Side-chain changes in a minibinder against a TusA-related sulfurtransferase

The target was a TusA-related sulfurtransferase from Clostridia.

Target sequence: MSDYRLDIKGTLNLSDFSNIYDYIGIVDYNDKFTLALNHIEEENIGIICEMLQKQSFSVNHIGQNEDGIYYIKACKS

Starting binder sequence: SNWFAGFSPAARQTVADVRRVYRIFMGWGMREALKILLRRAARRVREDAAKVPIIKVSRSEAETIVSFIDILIRKADQ

In silico complex, binder last:
Amino acid sequence: MSDYRLDIKGTLNLSDFSNIYDYIGIVDYNDKFTLALNHIEEENIGIICEMLQKQSFSVNHIGQNEDGIYYIKACKS
Amino acid sequence: SNWFAGFSPAARQTVADVRRVYRIFMGWGMREALKILLRRAARRVREDAAKVPIIKVSRSEAETIVSFIDILIRKADQ
């Protein structure tokens, strides 16, 4: 069981969505994945969650910590 | 076909990014999400082309790229 993390800074552009696609494609079943975003747009959260679902992830946490960073946590099952 | 072969490196990268996202999201059937991302990309291309003297993409390149994006949005509607 591994714990993967991807950090993205700034406003998300098209290449960021391609990078998320590539990264989540290497995560194995029963592994954990965390996406950390320092800039949030509500539409992006929905799109990212849908991308994760397409790759068989279950999103188990979405929230902002005290550091101001938004976290999307998911597990591939 | 390579209608963008003479484009600047920045313009060619933009075309590549658009094509990649289109392929991924169309393959997943995420048509509404794709339209959101493509409309956002077209807006940003237009905004970048309007700036002087900092230009990543020429006005001519931007008009062509935006036309291409509009075609892809219509295909996502079908």

All structures and binding effects were predicted by computation, and none was measured.

1. The first round combined Ile24Ser in the binder's first helix with Leu37Lys and Arg44Lys in its second. Ile24 had touched target Tyr21, Leu37 had rested against target Phe17 and Ile47, and Arg44 had hydrogen-bonded to the backbone of target Leu12. Summed up briefly, predicted binding was far worse. No reliable bound arrangement emerged. Burying a charge at position 37 was a plausible cause, though the substitutions were not separated.

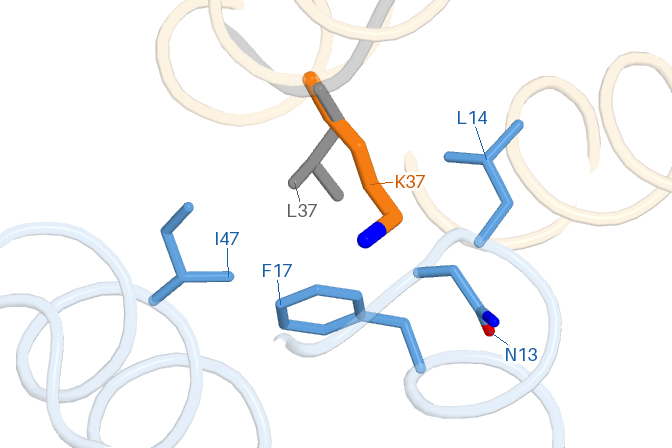
Leu37Lys is overlaid on the parent's pose, with the old side chain gray, the new one orange, and target Asn13, Leu14, Phe17 and Ile47 blue. These views use one predicted model apiece and draw its polar contacts as dashes; the text goes by what most predictions agree on, which may be fewer bonds.

2. Val18Trp enlarged a first-helix residue that touched target Leu14. As for this substitution, predicted binding suffered. Tryptophan still met Leu14, but its bulk apparently shifted the helix: binder Asp17 and Arg20 found new contacts, while Asp17 lost target Leu14 and binder Phe25 lost target Phe17.

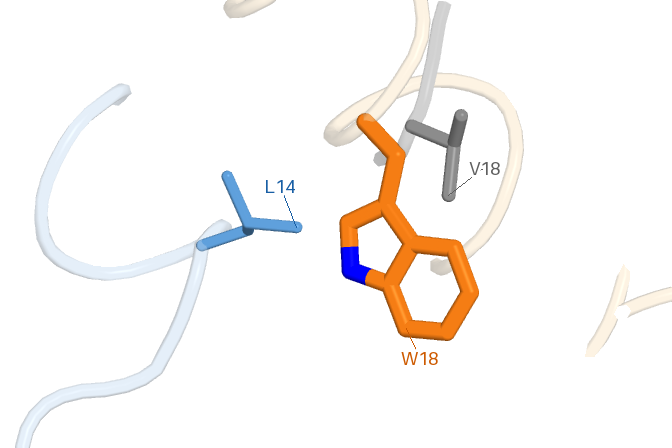
Val18Trp is shown beside target Leu14.

3. Arg44Leu replaced the second-helix arginine that bonded to the backbone of target Leu12. The takeaway was that modelled binding held steady, and the parent sequence was kept. Leucine made no lasting target contact, suggesting that the hydrogen bond had contributed little.

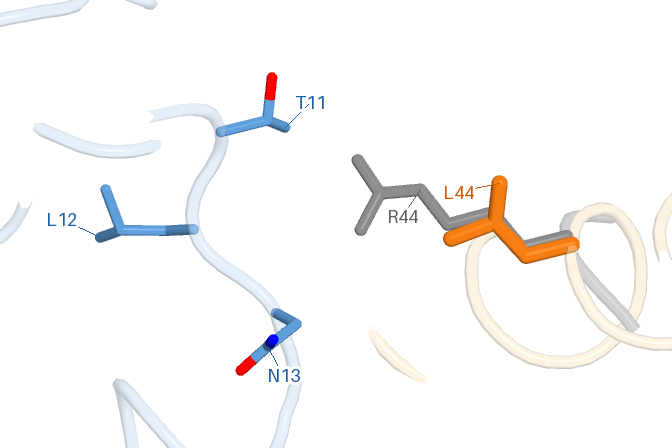
Arg44Leu is shown with target Thr11, Leu12 and Asn13.

4. Leu37Trp changed the second-helix leucine lying against target Phe17 and Ile47. Given this substitution, the binder was expected to bind far worse. It could no longer be placed convincingly on the target. Both side chains are hydrophobic, so size or shape was the likely obstacle.

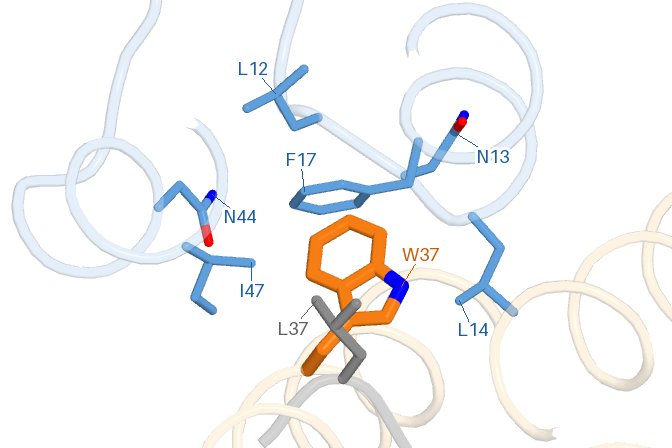
Leu37Trp is shown among target residues including Leu14, Phe17, Asn44 and Ile47.

5. Ile24Tyr put an aromatic ring where the first helix touched target Tyr21. In the predictions, it seemed to diminish affinity. The tyrosine contacted target Ser18, Tyr21 and Asp22, hydrogen-bonding to the last. However, binder Arg20 lost its salt bridge to that aspartate and binder Phe25 left target Phe17, which probably outweighed the gains.

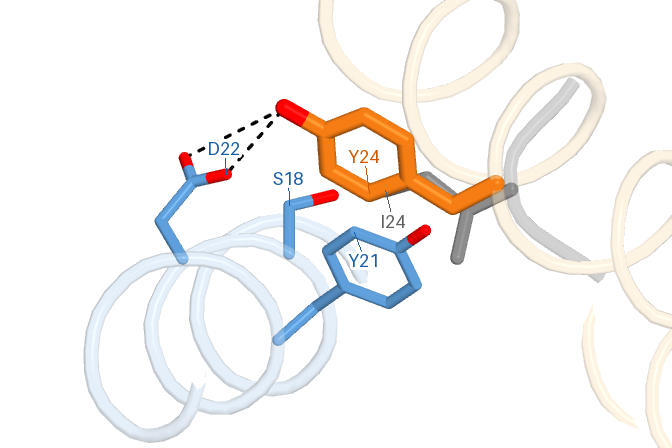
Ile24Tyr is shown with target Ser18, Tyr21 and Asp22.

6. Trp28Leu shrank a first-helix residue that touched target Tyr21, Met51, Lys54 and Gln55 and made a backbone hydrogen bond with Lys54. The substitution enhanced computed affinity and entered the parent sequence. Leucine kept only target Tyr21 and Gln55, but binder Met30 now reached target Ile47. The smaller side chain may have let the neighboring loop settle closer.

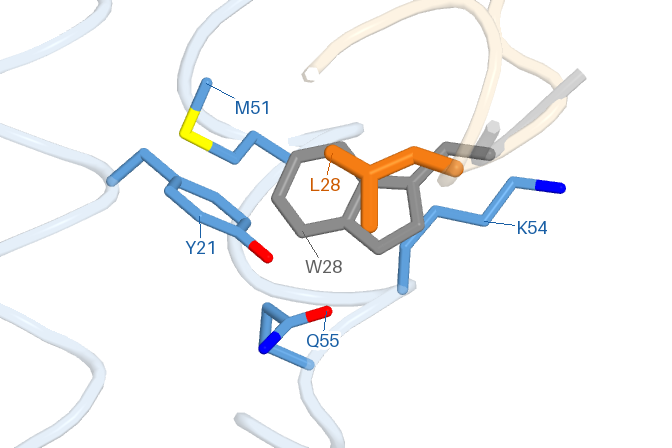
Trp28Leu is shown with target Tyr21, Met51, Lys54 and Gln55.

7. Trp3Arg altered a loop residue near the binder's amino terminus that had no stable target contact. In a word, the predicted effect was neutral, and the substitution was not kept. Arginine did not engage the target either, which probably explained the tolerance.

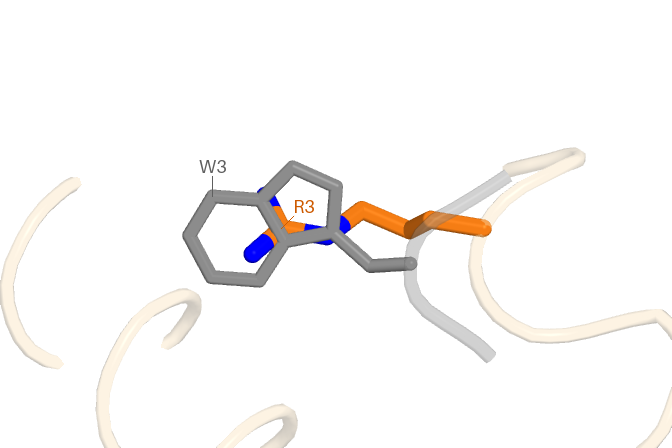
Trp3Arg is shown with no target residue close enough to draw.

8. Val21Glu introduced an acid where the first helix met target Leu14. On this substitution, modelled binding suffered greatly. Glutamate only grazed target Leu14, Phe17 and Ser18, and binder Arg40 lost a salt bridge with target Glu41. A carboxylate is costly to remove from water, and this largely nonpolar patch presumably offered little compensation.

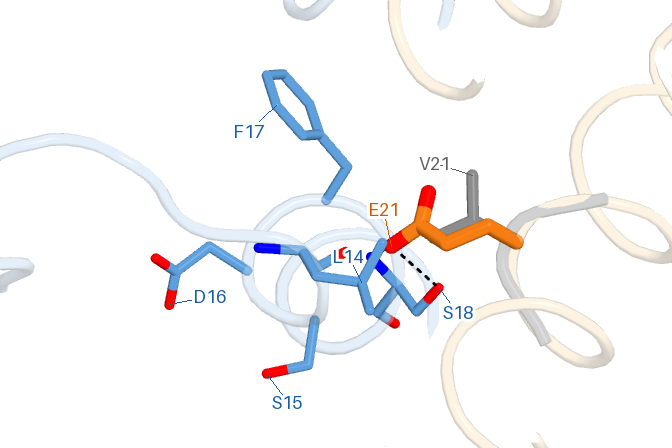
Val21Glu is shown beside the target stretch from Leu14 to Ser18.

9. Leu28Lys placed a positive charge at the first-helix position touching target Tyr21 and Gln55. The takeaway was that predicted binding deteriorated sharply. Lysine lay against target Tyr21 and Lys54 and hydrogen-bonded to Gln55, while binder Met30 lost target Ile47. That loss, together with the closeness of two lysines, may have cost more than the hydrogen bond returned.

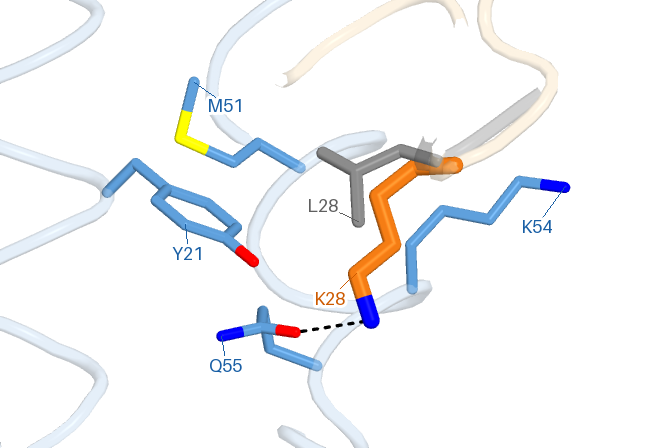
Leu28Lys is shown with target Tyr21, Met51, Lys54 and Gln55.

10. Met30Glu changed the loop residue spanning target Ile47, Glu50, Met51 and Lys54. With this substitution, the binder was predicted to bind worse. Glutamate formed a salt bridge with target Lys54, which binder Leu28 now also touched, but it sat near the like charge of target Glu50 and gave up Ile47 and Met51. Repulsion and lost hydrophobic contact probably outweighed the new pairing.

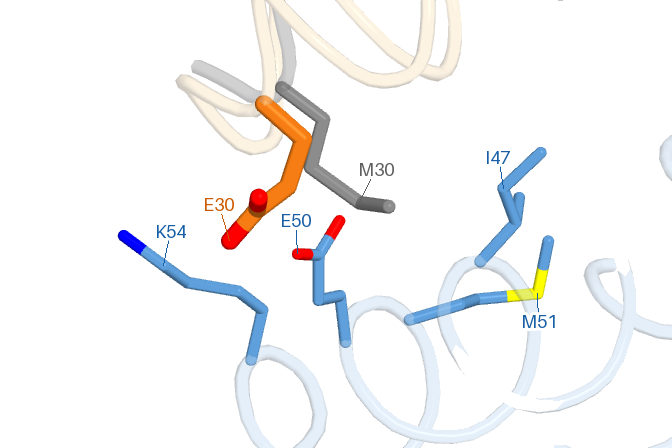
Met30Glu is shown with target Ile47, Glu50, Met51 and Lys54.

11. Val21Lys in the first helix came with Ile36Tyr and Leu37Met in the second. On the target, the valine had touched Leu14, the isoleucine Glu43, and the leucine Phe17 and Ile47. Together the substitutions seemed to diminish computed affinity severely, and no dependable complex was obtained. Charge at position 21 was a reasonable suspect after round 8, but the other changes could have contributed.

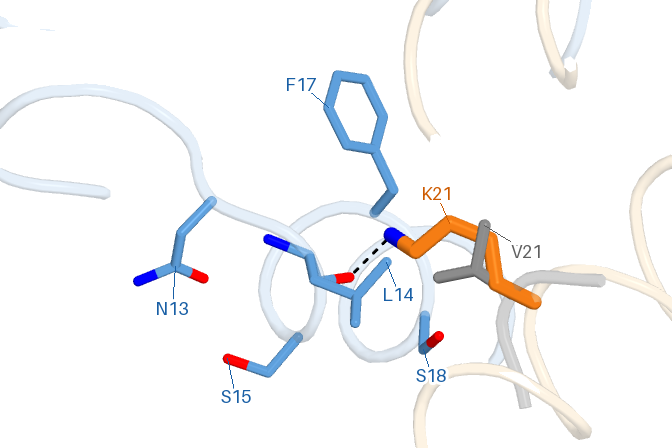
Val21Lys is shown with target residues including Leu14, Phe17 and Ser18.

12. Val52Gly and Ile54Lys in a binder loop accompanied Ile71Glu in the third helix. None of the old residues had consistently touched the target. These substitutions greatly enhanced predicted affinity, and all three joined the parent sequence. The new residues also stayed off the target, so contacts did not explain the gain. Removing possibly exposed hydrophobic groups may have favored the binder's fold, but no single substitution could be credited.

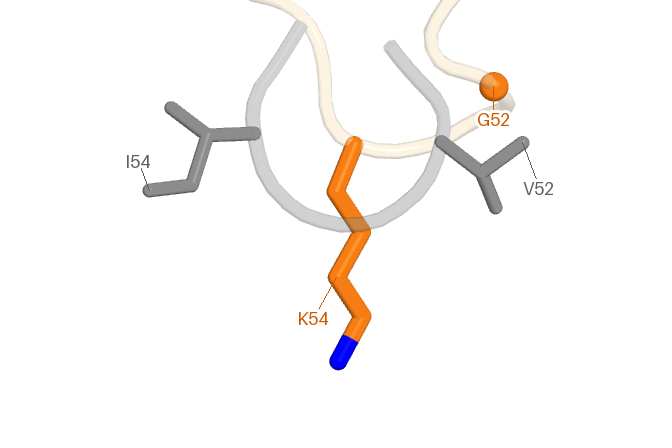
Val52Gly and Ile54Lys are shown with no target residue within drawing range.

13. Met30Trp put a large ring at the loop position contacting target Ile47, Glu50, Met51 and Lys54. In short, modelled binding was far worse. Tryptophan retained those partners and hydrogen-bonded to Glu50, and binder Arg20 gained contacts with target Ser18. Binder Phe25, however, lost target Phe17, as in rounds 2 and 5, suggesting that added bulk had again disturbed the central packing.

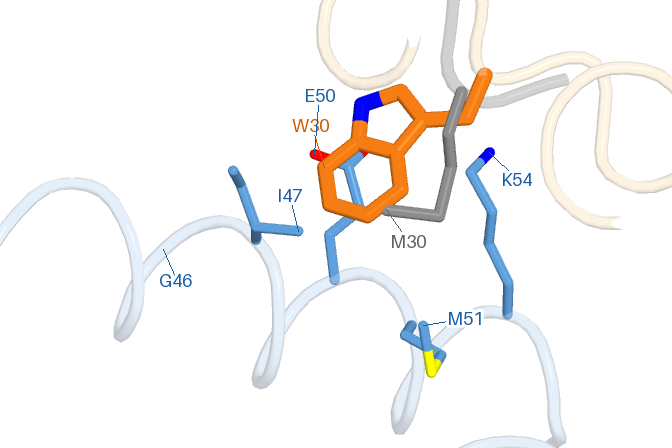
Met30Trp is shown with target Gly46, Ile47, Glu50, Met51 and Lys54.

14. Ala33Ser added a hydroxyl where the second helix met target Ile47. As for predicted binding, it was essentially unaffected, and the parent sequence kept alanine. Serine preserved the contact and hydrogen-bonded to target Glu50, perhaps merely replacing bonds otherwise made with water.

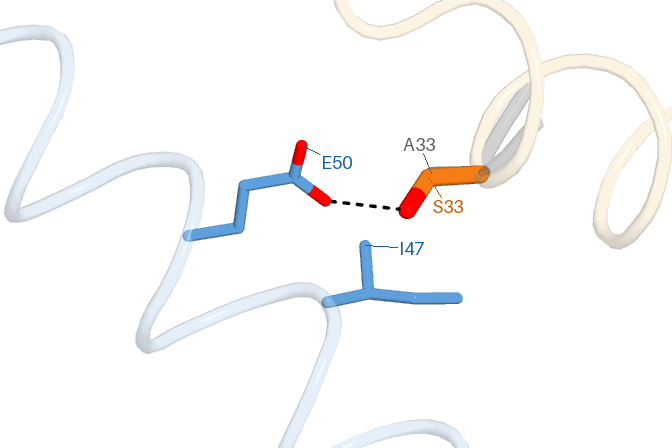
Ala33Ser is shown beside target Ile47 and Glu50.

15. Ile55Ala trimmed a binder loop residue with no persistent target contact. The takeaway was that computed binding improved, and the substitution was carried forward. Alanine had no such contact either, leaving the gain unexplained by the interface. As in round 12, a less hydrophobic loop may have suited the fold.

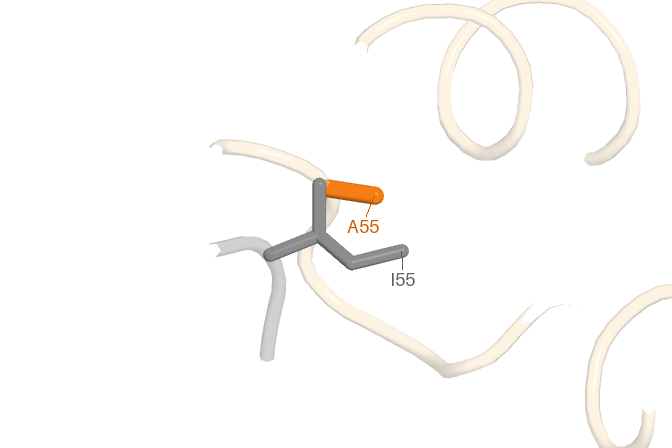
Ile55Ala is shown with no target residue near enough to include.

16. Arg20Leu and Ile24Lys in the first helix were combined with Leu37Met in the second. Arg20 had formed a salt bridge with target Asp22, Ile24 had touched target Ser18 and Tyr21, and Leu37 had met target Phe17 and Ile47. Given these substitutions, the binder was expected to bind far worse. Leu20 merely brushed target Ser18, Lys24 bonded to that serine and took over the salt bridge, and Met37 kept the leucine's partners. Among other shifts, binder Phe25 traded target Ile47 for Ser18 and Tyr21, binder Leu28 lost target Gln55, and binder Arg40 lost target Asn44. The interface had apparently rearranged, with no one substitution identifiable as the cause.

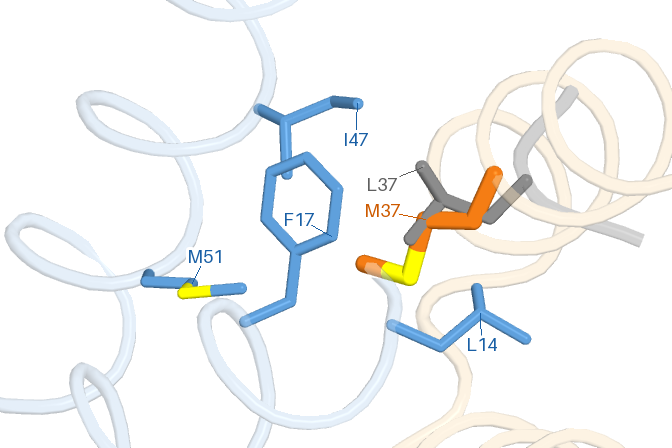
Leu37Met is shown with target Leu14, Phe17, Ile47 and Met51.

17. Arg40Val replaced a second-helix residue that made a salt bridge with target Glu43 and a hydrogen bond with target Asn44. It seemed to leave predicted affinity intact and was not adopted. Valine had no regular target partner, while binder Ile36 gained target Ile47. Either the polar bonds were worth little or the new packing offset their loss.

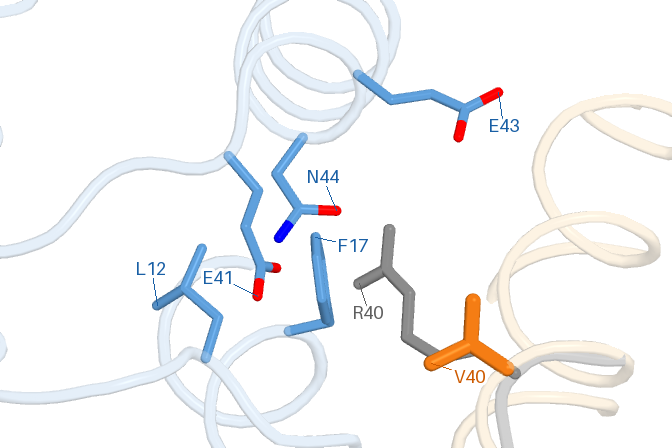
Arg40Val is shown with target residues including Glu41, Glu43 and Asn44.

The best design was the parent sequence established in round 15, carrying Trp28Leu, Val52Gly, Ile54Lys, Ile55Ala and Ile71Glu. It was predicted to bind far better than the starting design, and its interface was modelled with confidence.

Final binder sequence: SNWFAGFSPAARQTVADVRRVYRIFMGLGMREALKILLRRAARRVREDAAKGPKAKVSRSEAETIVSFIDELIRKADQ

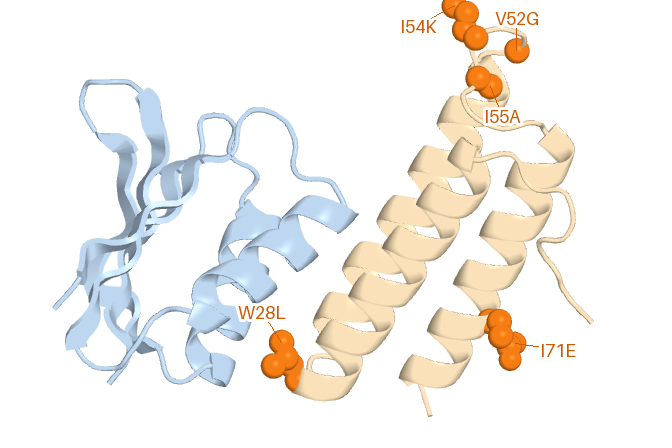
The final complex is shown with the target pale blue, the binder pale orange, and side chains that differ from the start as orange spheres.

Overall, the predictions favored closely fitting hydrophobic side chains over target Leu14, Phe17, Tyr21, Ile47 and Met51. On the binder, this meant valine at 18 and 21, isoleucine at 24, leucine at 28 and 37, and flexible methionine at 30. Binder Phe25 was never substituted, but its separation from target Phe17 repeatedly accompanied weaker predicted binding. Binder position 33 accepted alanine or serine, and Arg40 and Arg44 were individually dispensable, whereas Arg20 was never changed alone.

The predictions disfavored large aromatic rings at binder positions 18, 24, 28, 30 and 37, and the charges tried at 21, 28 and 30, even where these added hydrogen bonds or salt bridges. Away from the interface, they favored less hydrophobic residues at position 55 and, as a group, at 52, 54 and 71.